# A nanobody against a DUF4494 domain-containing protein

The starting design was a 124-residue nanobody, set with all three CDR loops against a DUF4494 domain-containing protein. Every structure and binding outcome here was predicted by computation, and none was measured.

Target sequence: MDEKFFVAKLTFSLPDENTGKMKKVREEKLVKGYSVTDVEAKVTEKYQNFTQDWRITAVSESKIDEVFQ

Starting nanobody: QVKLEESGGGLVQAGGSLRLSCAASERWLINLNMAWFRQAPGAEREFVAVIDGVFGPIYYADSVKGRFTISRDNAKVTVYLQMNNLKREDTAVYFCAVVVNQLRYREASSAAYWGQGTQVTVSS

Folding the sequences together gives this model.
Amino acid sequence: MDEKFFVAKLTFSLPDENTGKMKKVREEKLVKGYSVTDVEAKVTEKYQNFTQDWRITAVSESKIDEVFQ
Amino acid sequence: QVKLEESGGGLVQAGGSLRLSCAASERWLINLNMAWFRQAPGAEREFVAVIDGVFGPIYYADSVKGRFTISRDNAKVTVYLQMNNLKREDTAVYFCAVVVNQLRYREASSAAYWGQGTQVTVSS
């Protein structure tokens, strides 16, 4: 079975370091999985007990050029 | 409220070892991307190591691979940097950070939170 890389995009509501006011913070992670649905489930499982507000905003298969260095 | 406290820095002879600790004030901090950066006098902060607190991937700067090990202890809400075979060029202030863009983990601008730093000095 061939796992592929996906980019999972998340948004968190986190306190600003300087002001303490909550702001949206975007996270992008490279996650191995079999499909968008598989990766979405993996991310949900890993973050289900995360205490700050969060959501998955996108999951897409990583083409070579979508993961830039 | 949000706080990263580094400890474990000091003076050590070349070839020696130190272990740095970064205690996080909230558990959710170590469930993001925890990183170490360092800054030598007159230089910009440079990436050292990062650990994804959720999925586990670890990345190192080429200059420290094989000598430094990042790890975490979830029970103590703490991230460590074990530094072995230290060299004079490792002399720097070491900062714990939380990086919120894993795809750009080498960039200091990707850090959302910083500790105050701990000095590591490697003498000959």

Numbering ran sequentially along each chain, without an antibody scheme. In CDR1, Trp28, Asn31 and Leu32 gathered around the target's Phe50. In CDR2, Asp52 formed a salt bridge with target Lys29, while Val54 and Phe55 leaned on a helix. CDR3 followed the target strand carrying Glu27 and Glu28, and its Tyr113 reached target Pro15 and Glu17. This was the first working design.

## CDR3 and the target strand

For leucine 103 to phenylalanine, predicted binding was steady. This CDR3 leucine had packed against target Val7 and Glu28. The ring kept only Glu28, and the binder's Gln102 lost its main-chain hydrogen bond to that residue. The larger hydrophobe seemed tolerated but was not kept.

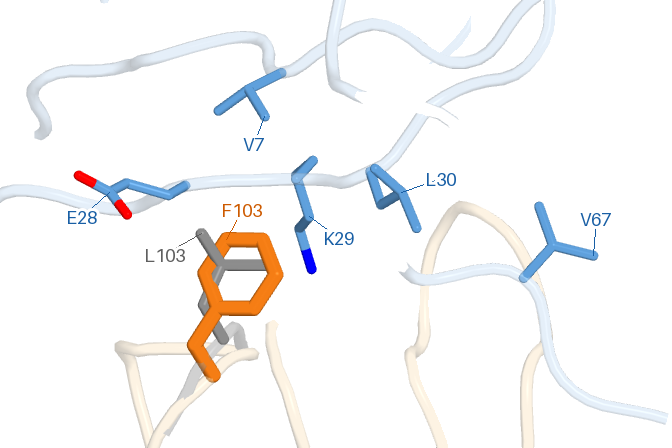
Leucine 103 to phenylalanine near target Val7 and Glu28, with the old side chain gray, the new one orange and target residues blue. Here and below, any dashes link polar atoms that lie close in one sampled model; the text counts only contacts that most of the models share.

With asparagine 101 to arginine and leucine 103 to isoleucine, the modelled binder held the target less firmly. Arg101 made a salt bridge with target Glu27, which the asparagine had only grazed. However, Ile103 found no stable contact and the binder's Gln102 lost its backbone bonds to the strand, probably outweighing the charge pair. Both edits were dropped.

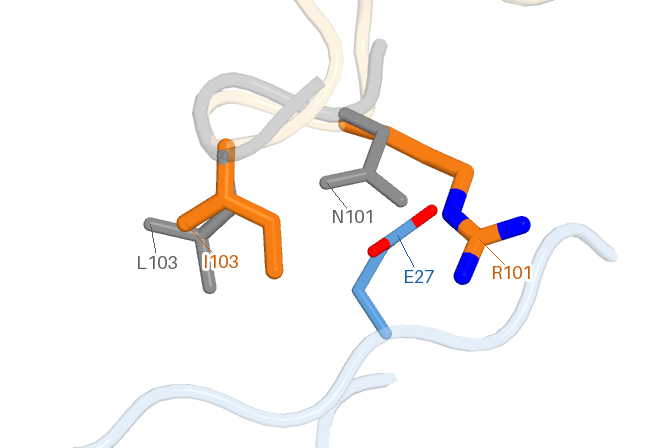
Asparagine 101 to arginine and leucine 103 to isoleucine by target Glu27, with the old binder overlaid on the new pose.

Relative to the working design, phenylalanine 55 to isoleucine, leucine 103 to methionine and alanine 112 to arginine made the predicted interaction weaker. Phe55 had lain against target Lys29, Val31, Val43 and Lys46, but neither Ile55 nor Met103 kept a lasting contact. Arg112 paired with target Glu27, the pose shifted, and the binder's Asn33 lost its hydrogen bonds. No single edit could be blamed, and none was retained.

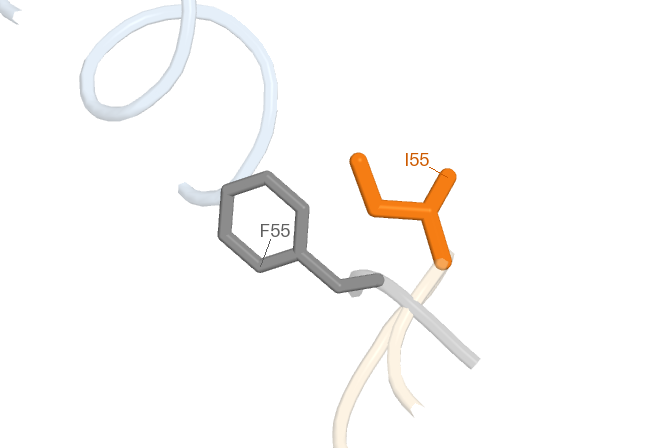
Phenylalanine 55 to isoleucine, with the old binder overlaid on the new pose and no target residue near enough to draw.

For glutamine 102 to phenylalanine, computed binding was higher. The ring gave up a hydrogen bond to the backbone of target Leu30 but preserved the main-chain bonds to Glu27 and Glu28 and the packing on Lys29. The binder's Asn101 and Leu103 gained packing on the strand. An aromatic face probably suited the lysine's long hydrocarbon stem, and this became the working design.

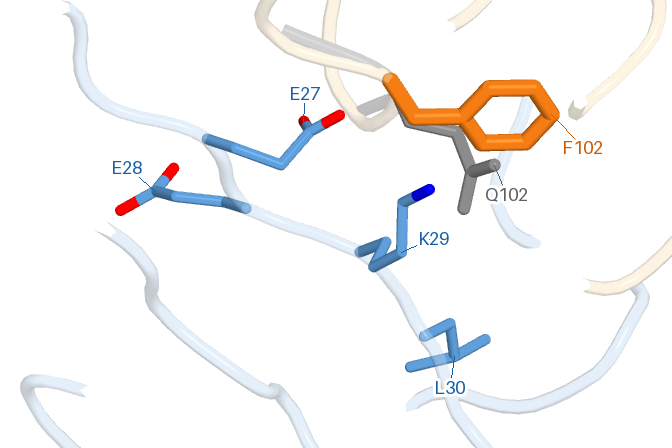
Glutamine 102 to phenylalanine beside target Glu27, Glu28, Lys29 and Leu30.

## The interface rim and supporting loop positions

With tyrosine 113 to asparagine, the binder was predicted to hold the target far less firmly. The tyrosine had hydrogen-bonded to the backbone of target Pro15 and rested on Glu17. Asparagine presumably lacked the reach and surface to do both. No reliable pose emerged, and Tyr113 stayed.

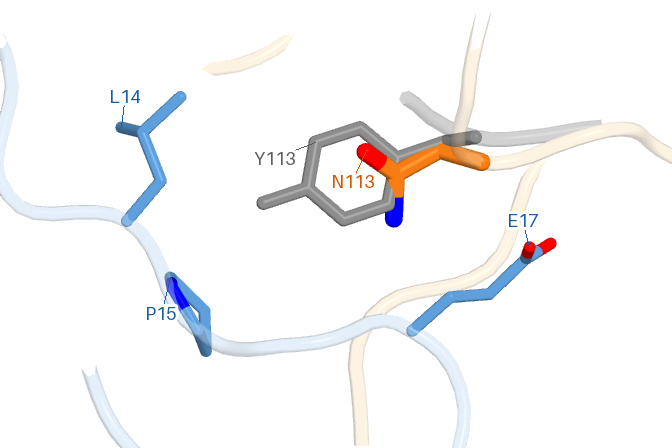
Tyrosine 113 to asparagine, overlaid on the earlier pose near target Leu14, Pro15 and Glu17.

Together, asparagine 31 to phenylalanine, valine 99 to isoleucine and tyrosine 105 to arginine made the modelled interaction stronger. In CDR1, Asn31 had touched only target Phe50, whereas Phe31 also covered Tyr47 and Asn49. Position 99 remained off the target, and position 105 only brushed its C-terminal end. Aromatic packing was a plausible cause, though never isolated, and all three edits were carried forward.

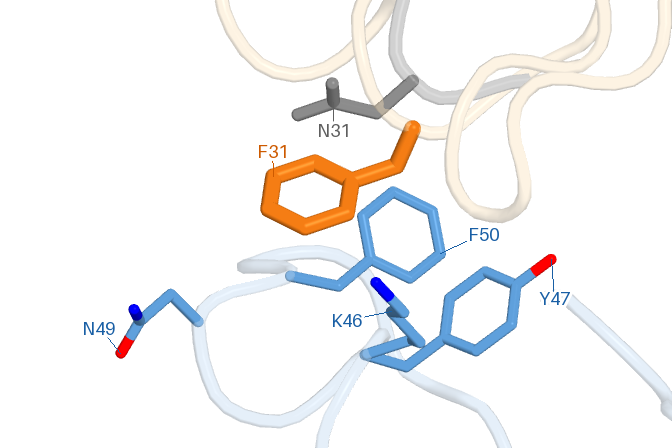
Asparagine 31 to phenylalanine near target Lys46, Tyr47, Asn49 and Phe50.

For proline 57 to glycine in CDR2 with alanine 108 to proline in CDR3, predicted binding was higher. Neither position had a consistent target contact before or after, so the contacts did not explain the gain. Altered loop flexibility was one possibility. Both joined the working design.

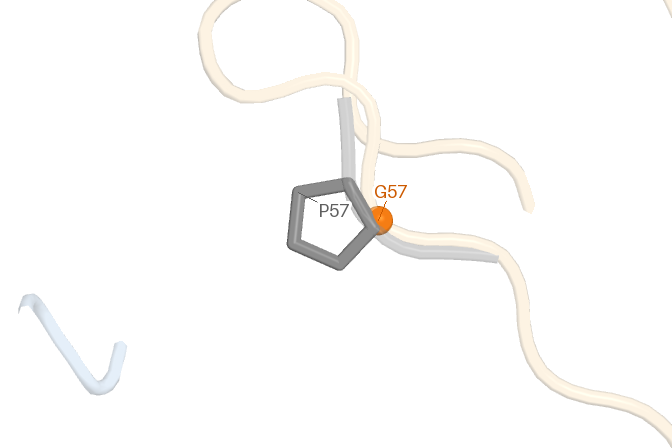
Proline 57 to glycine, with no target residue near enough to draw.

## The strand and its flanking surfaces

With asparagine 101 to aspartate and arginine 105 to tyrosine, the modelled binder held the target much less firmly. In the working design, Asn101 hydrogen-bonded to target Glu28 and Arg105 engaged Phe68. Asp101 put negative charge beside target Glu27 and Glu28, a likely source of repulsion, while Tyr105 merely grazed Gln69. The binder's Phe102 and Leu103 also came off target Lys29. The pair was discarded.

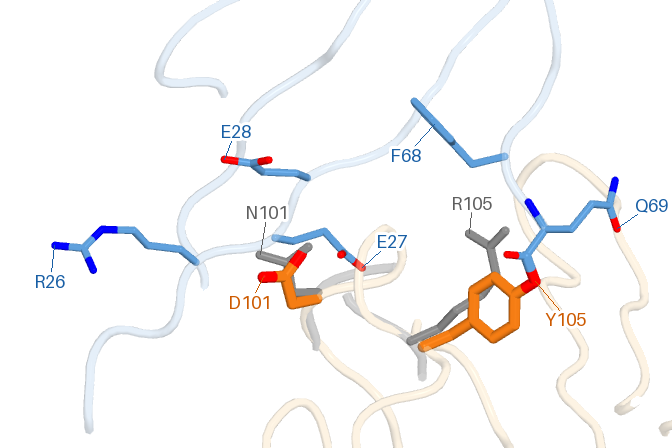
Asparagine 101 to aspartate and arginine 105 to tyrosine, with target Glu27, Glu28, Phe68 and Gln69.

Phenylalanine 102 to tryptophan with arginine 105 to serine left the predicted interaction neither stronger nor weaker. Trp102 reproduced the phenylalanine's strand contacts, while Ser105 let go of target Phe68. This suggested that either ring suited position 102 and that Arg105 was dispensable, although the binder's Val100 gained packing that could have masked a loss. The working design was unchanged.

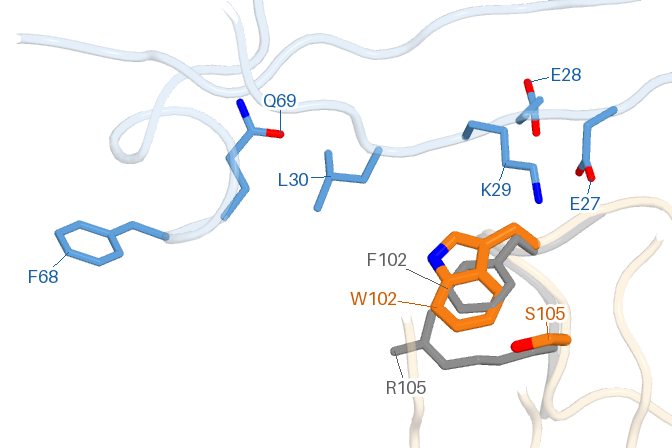
Phenylalanine 102 to tryptophan and arginine 105 to serine, with target Glu27 to Leu30, Phe68 and Gln69.

For leucine 32 to arginine with arginine 105 to lysine, computed binding was far lower, and no dependable pose was found. Leu32 had packed on target Phe12, in a hydrophobic patch where burying a charge would be costly. Since position 105 had seemed to tolerate serine, Arg32 was the likelier cause. Neither edit was kept.

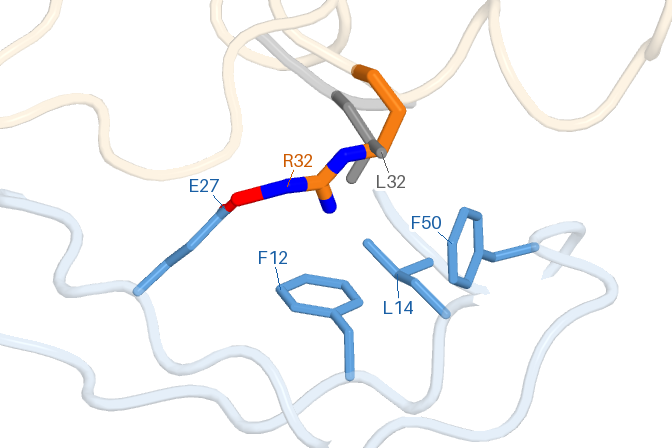
Leucine 32 to arginine among target Phe12, Leu14, Glu27 and Phe50.

With tyrosine 59 to asparagine, the binder was predicted to hold the target about as firmly. This CDR2 tyrosine had only skimmed target Glu66, so it probably had little to lose. Asn59 made no regular contact, and the binder's Asn33 lost its bond to target Lys29 without evident cost. Tyr59 remained.

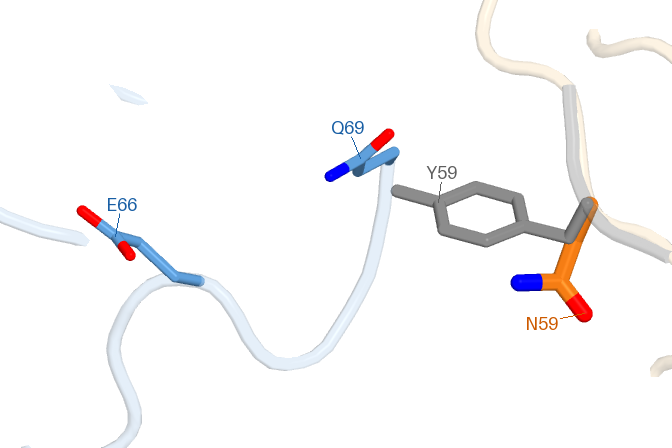
Tyrosine 59 to asparagine near target Glu66 and Gln69.

Relative to the working design, tyrosine 113 to aspartate made the predicted interaction far weaker, with no trustworthy pose. The edit removed the ring that had spanned target Pro15 and Glu17. Repulsion from Glu17 was possible, but neutral asparagine had also fared very poorly, pointing to the missing ring and hydroxyl. It was set aside.

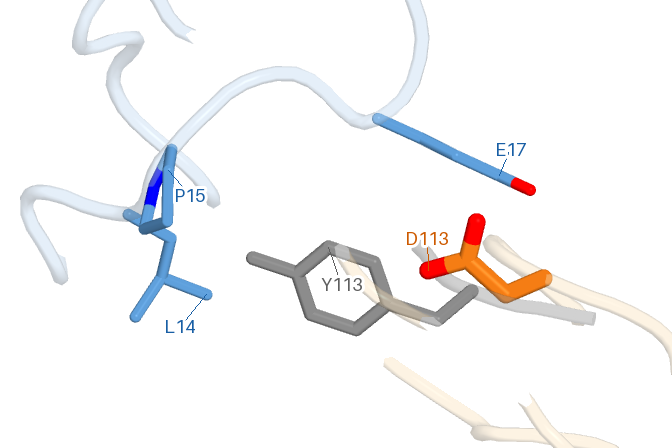
Tyrosine 113 to aspartate near target Leu14, Pro15 and Glu17.

For phenylalanine 55 to proline with tyrosine 59 to histidine, modelled binding was lower. Neither new residue stayed in contact, leaving the target groove between Lys29, Val31 and Lys46 without its ring. Position 59 had already accepted a substitution, so losing Phe55 probably mattered more. Both edits were dropped.

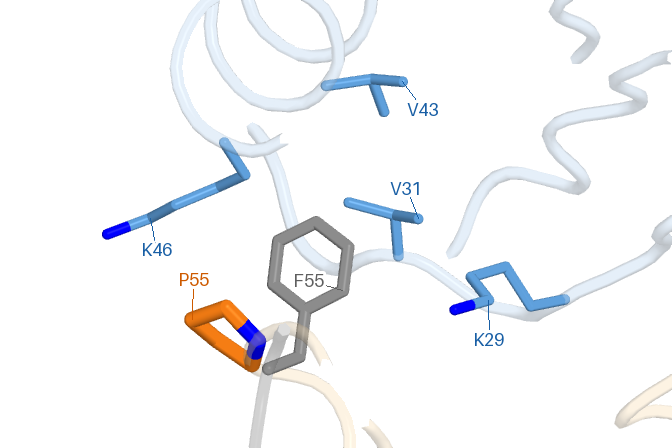
Phenylalanine 55 to proline near target Lys29, Val31, Val43 and Lys46.

With leucine 103 to arginine, the binder was expected to hold the target less firmly. Arg103 formed a salt bridge with target Glu28 but surrendered the leucine's packing on Glu28 and Lys29. Binder positions 101 to 103 all lost hydrogen bonds to Glu28. The charge pair apparently could not replace a close fit along the strand, and Leu103 stayed.

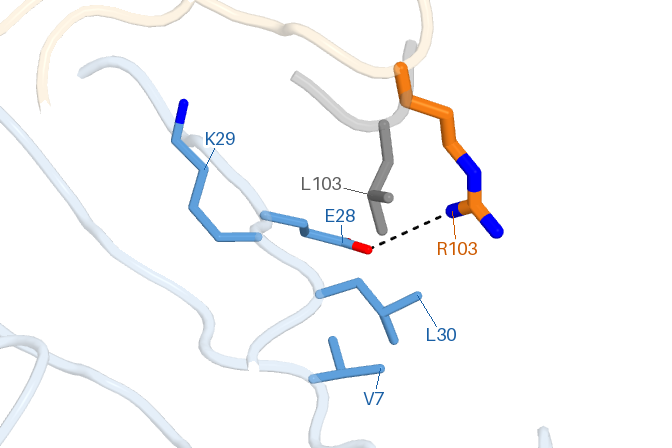
Leucine 103 to arginine near target Val7, Glu28, Lys29 and Leu30.

## CDR1 and the target's aromatic patch

Relative to the working design, methionine 34 to arginine made the computed interaction stronger. Neither side chain at this CDR1 position held a target contact. The binder's Leu32 gained packing on target Leu14, while Asn33 lost its bond to Lys29. Any effect was presumably indirect, as the contacts gave no clear explanation. Arg34 entered the working design.

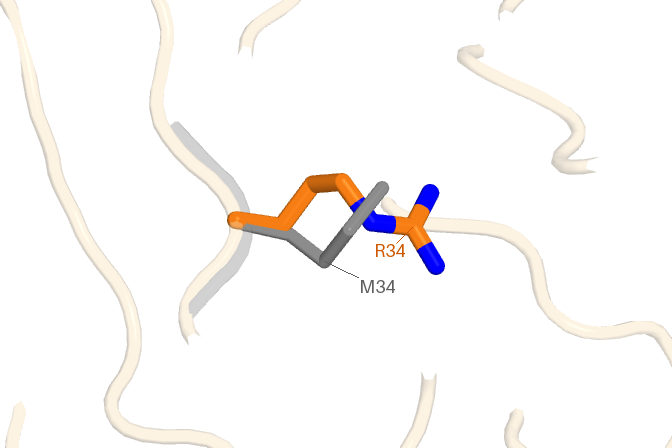
Methionine 34 to arginine, with no target residue near enough to draw.

For phenylalanine 31 to methionine, phenylalanine 55 to tryptophan and tyrosine 113 to glutamine, predicted binding was much lower. Trp55 reached more of the target helix and hydrogen-bonded to Tyr47. Met31, however, left target Tyr47 and Asn49 for Phe12 and Gln52, Gln113 lost the bond to Pro15, and CDR3 loosened from the strand. The result matched earlier replacements of Tyr113, though the edits could not be separated. None was kept.

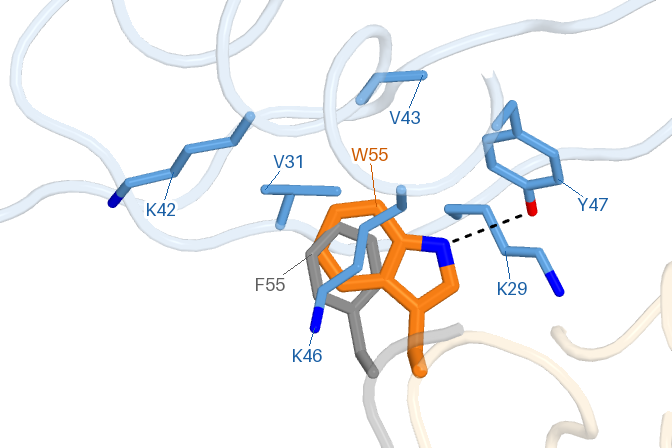
Phenylalanine 55 to tryptophan among target Lys29, Val31, Val43, Lys46 and Tyr47.

With tryptophan 28 to glutamine, the modelled binder held the target less firmly. The indole had bridged target Leu14, Pro15, Phe50 and Gln52. Glutamine kept Phe50 and hydrogen-bonded to Thr51 but abandoned the others, and the binder's framework Trp114 lost its backbone bond to target Glu17. Broad nonpolar coverage seemed worth more here than new polar bonds, and Trp28 stayed.

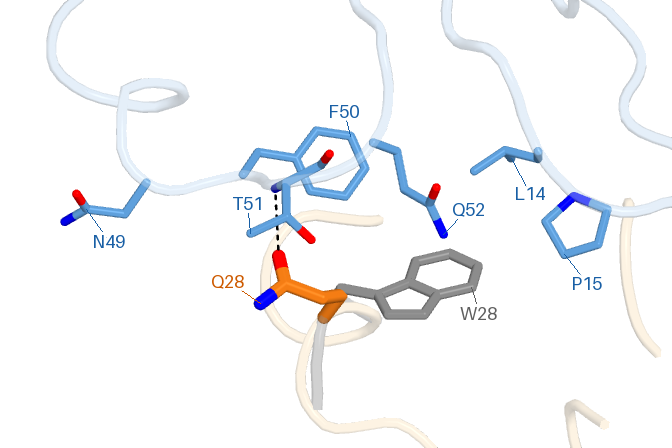
Tryptophan 28 to glutamine near target Leu14, Pro15, Phe50, Thr51 and Gln52.

## The whole interface

The best design overall carried Phe31, Arg34, Gly57, Ile99, Phe102, Arg105 and Pro108. It had a confidently modelled interface and was predicted to bind far better than the start.

Final nanobody: QVKLEESGGGLVQAGGSLRLSCAASERWLIFLNRAWFRQAPGAEREFVAVIDGVFGGIYYADSVKGRFTISRDNAKVTVYLQMNNLKREDTAVYFCAVIVNFLRRREPSSAAYWGQGTQVTVSS

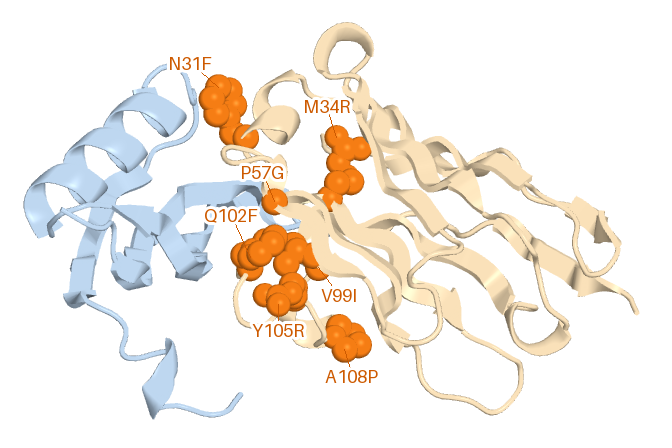
The final complex, with the target pale blue, the binder pale orange and side chains that differ from the start as orange spheres.

The predictions favored nonpolar cover for the target patch around Phe12, Leu14, Tyr47 and Phe50, supplied by the binder's Trp28, Phe31 and Leu32. They also favored Phe55 between strand and helix, beside Asp52 paired with target Lys29, and Tyr113 against target Pro15 and Glu17. Along target Glu27 to Lys29, they preferred intact backbone pairing, with neutral Asn101, an aromatic at 102 and leucine or phenylalanine at 103. Binder positions 59 and 105 looked permissive.

The models argued against shorter polar replacements for Trp28 or Tyr113 and, less directly, against losing the ring at 55, burying a charge at 32 or placing an acid at 101. New salt bridges to the target's glutamates brought no predicted gain when existing packing and hydrogen bonds were lost with them.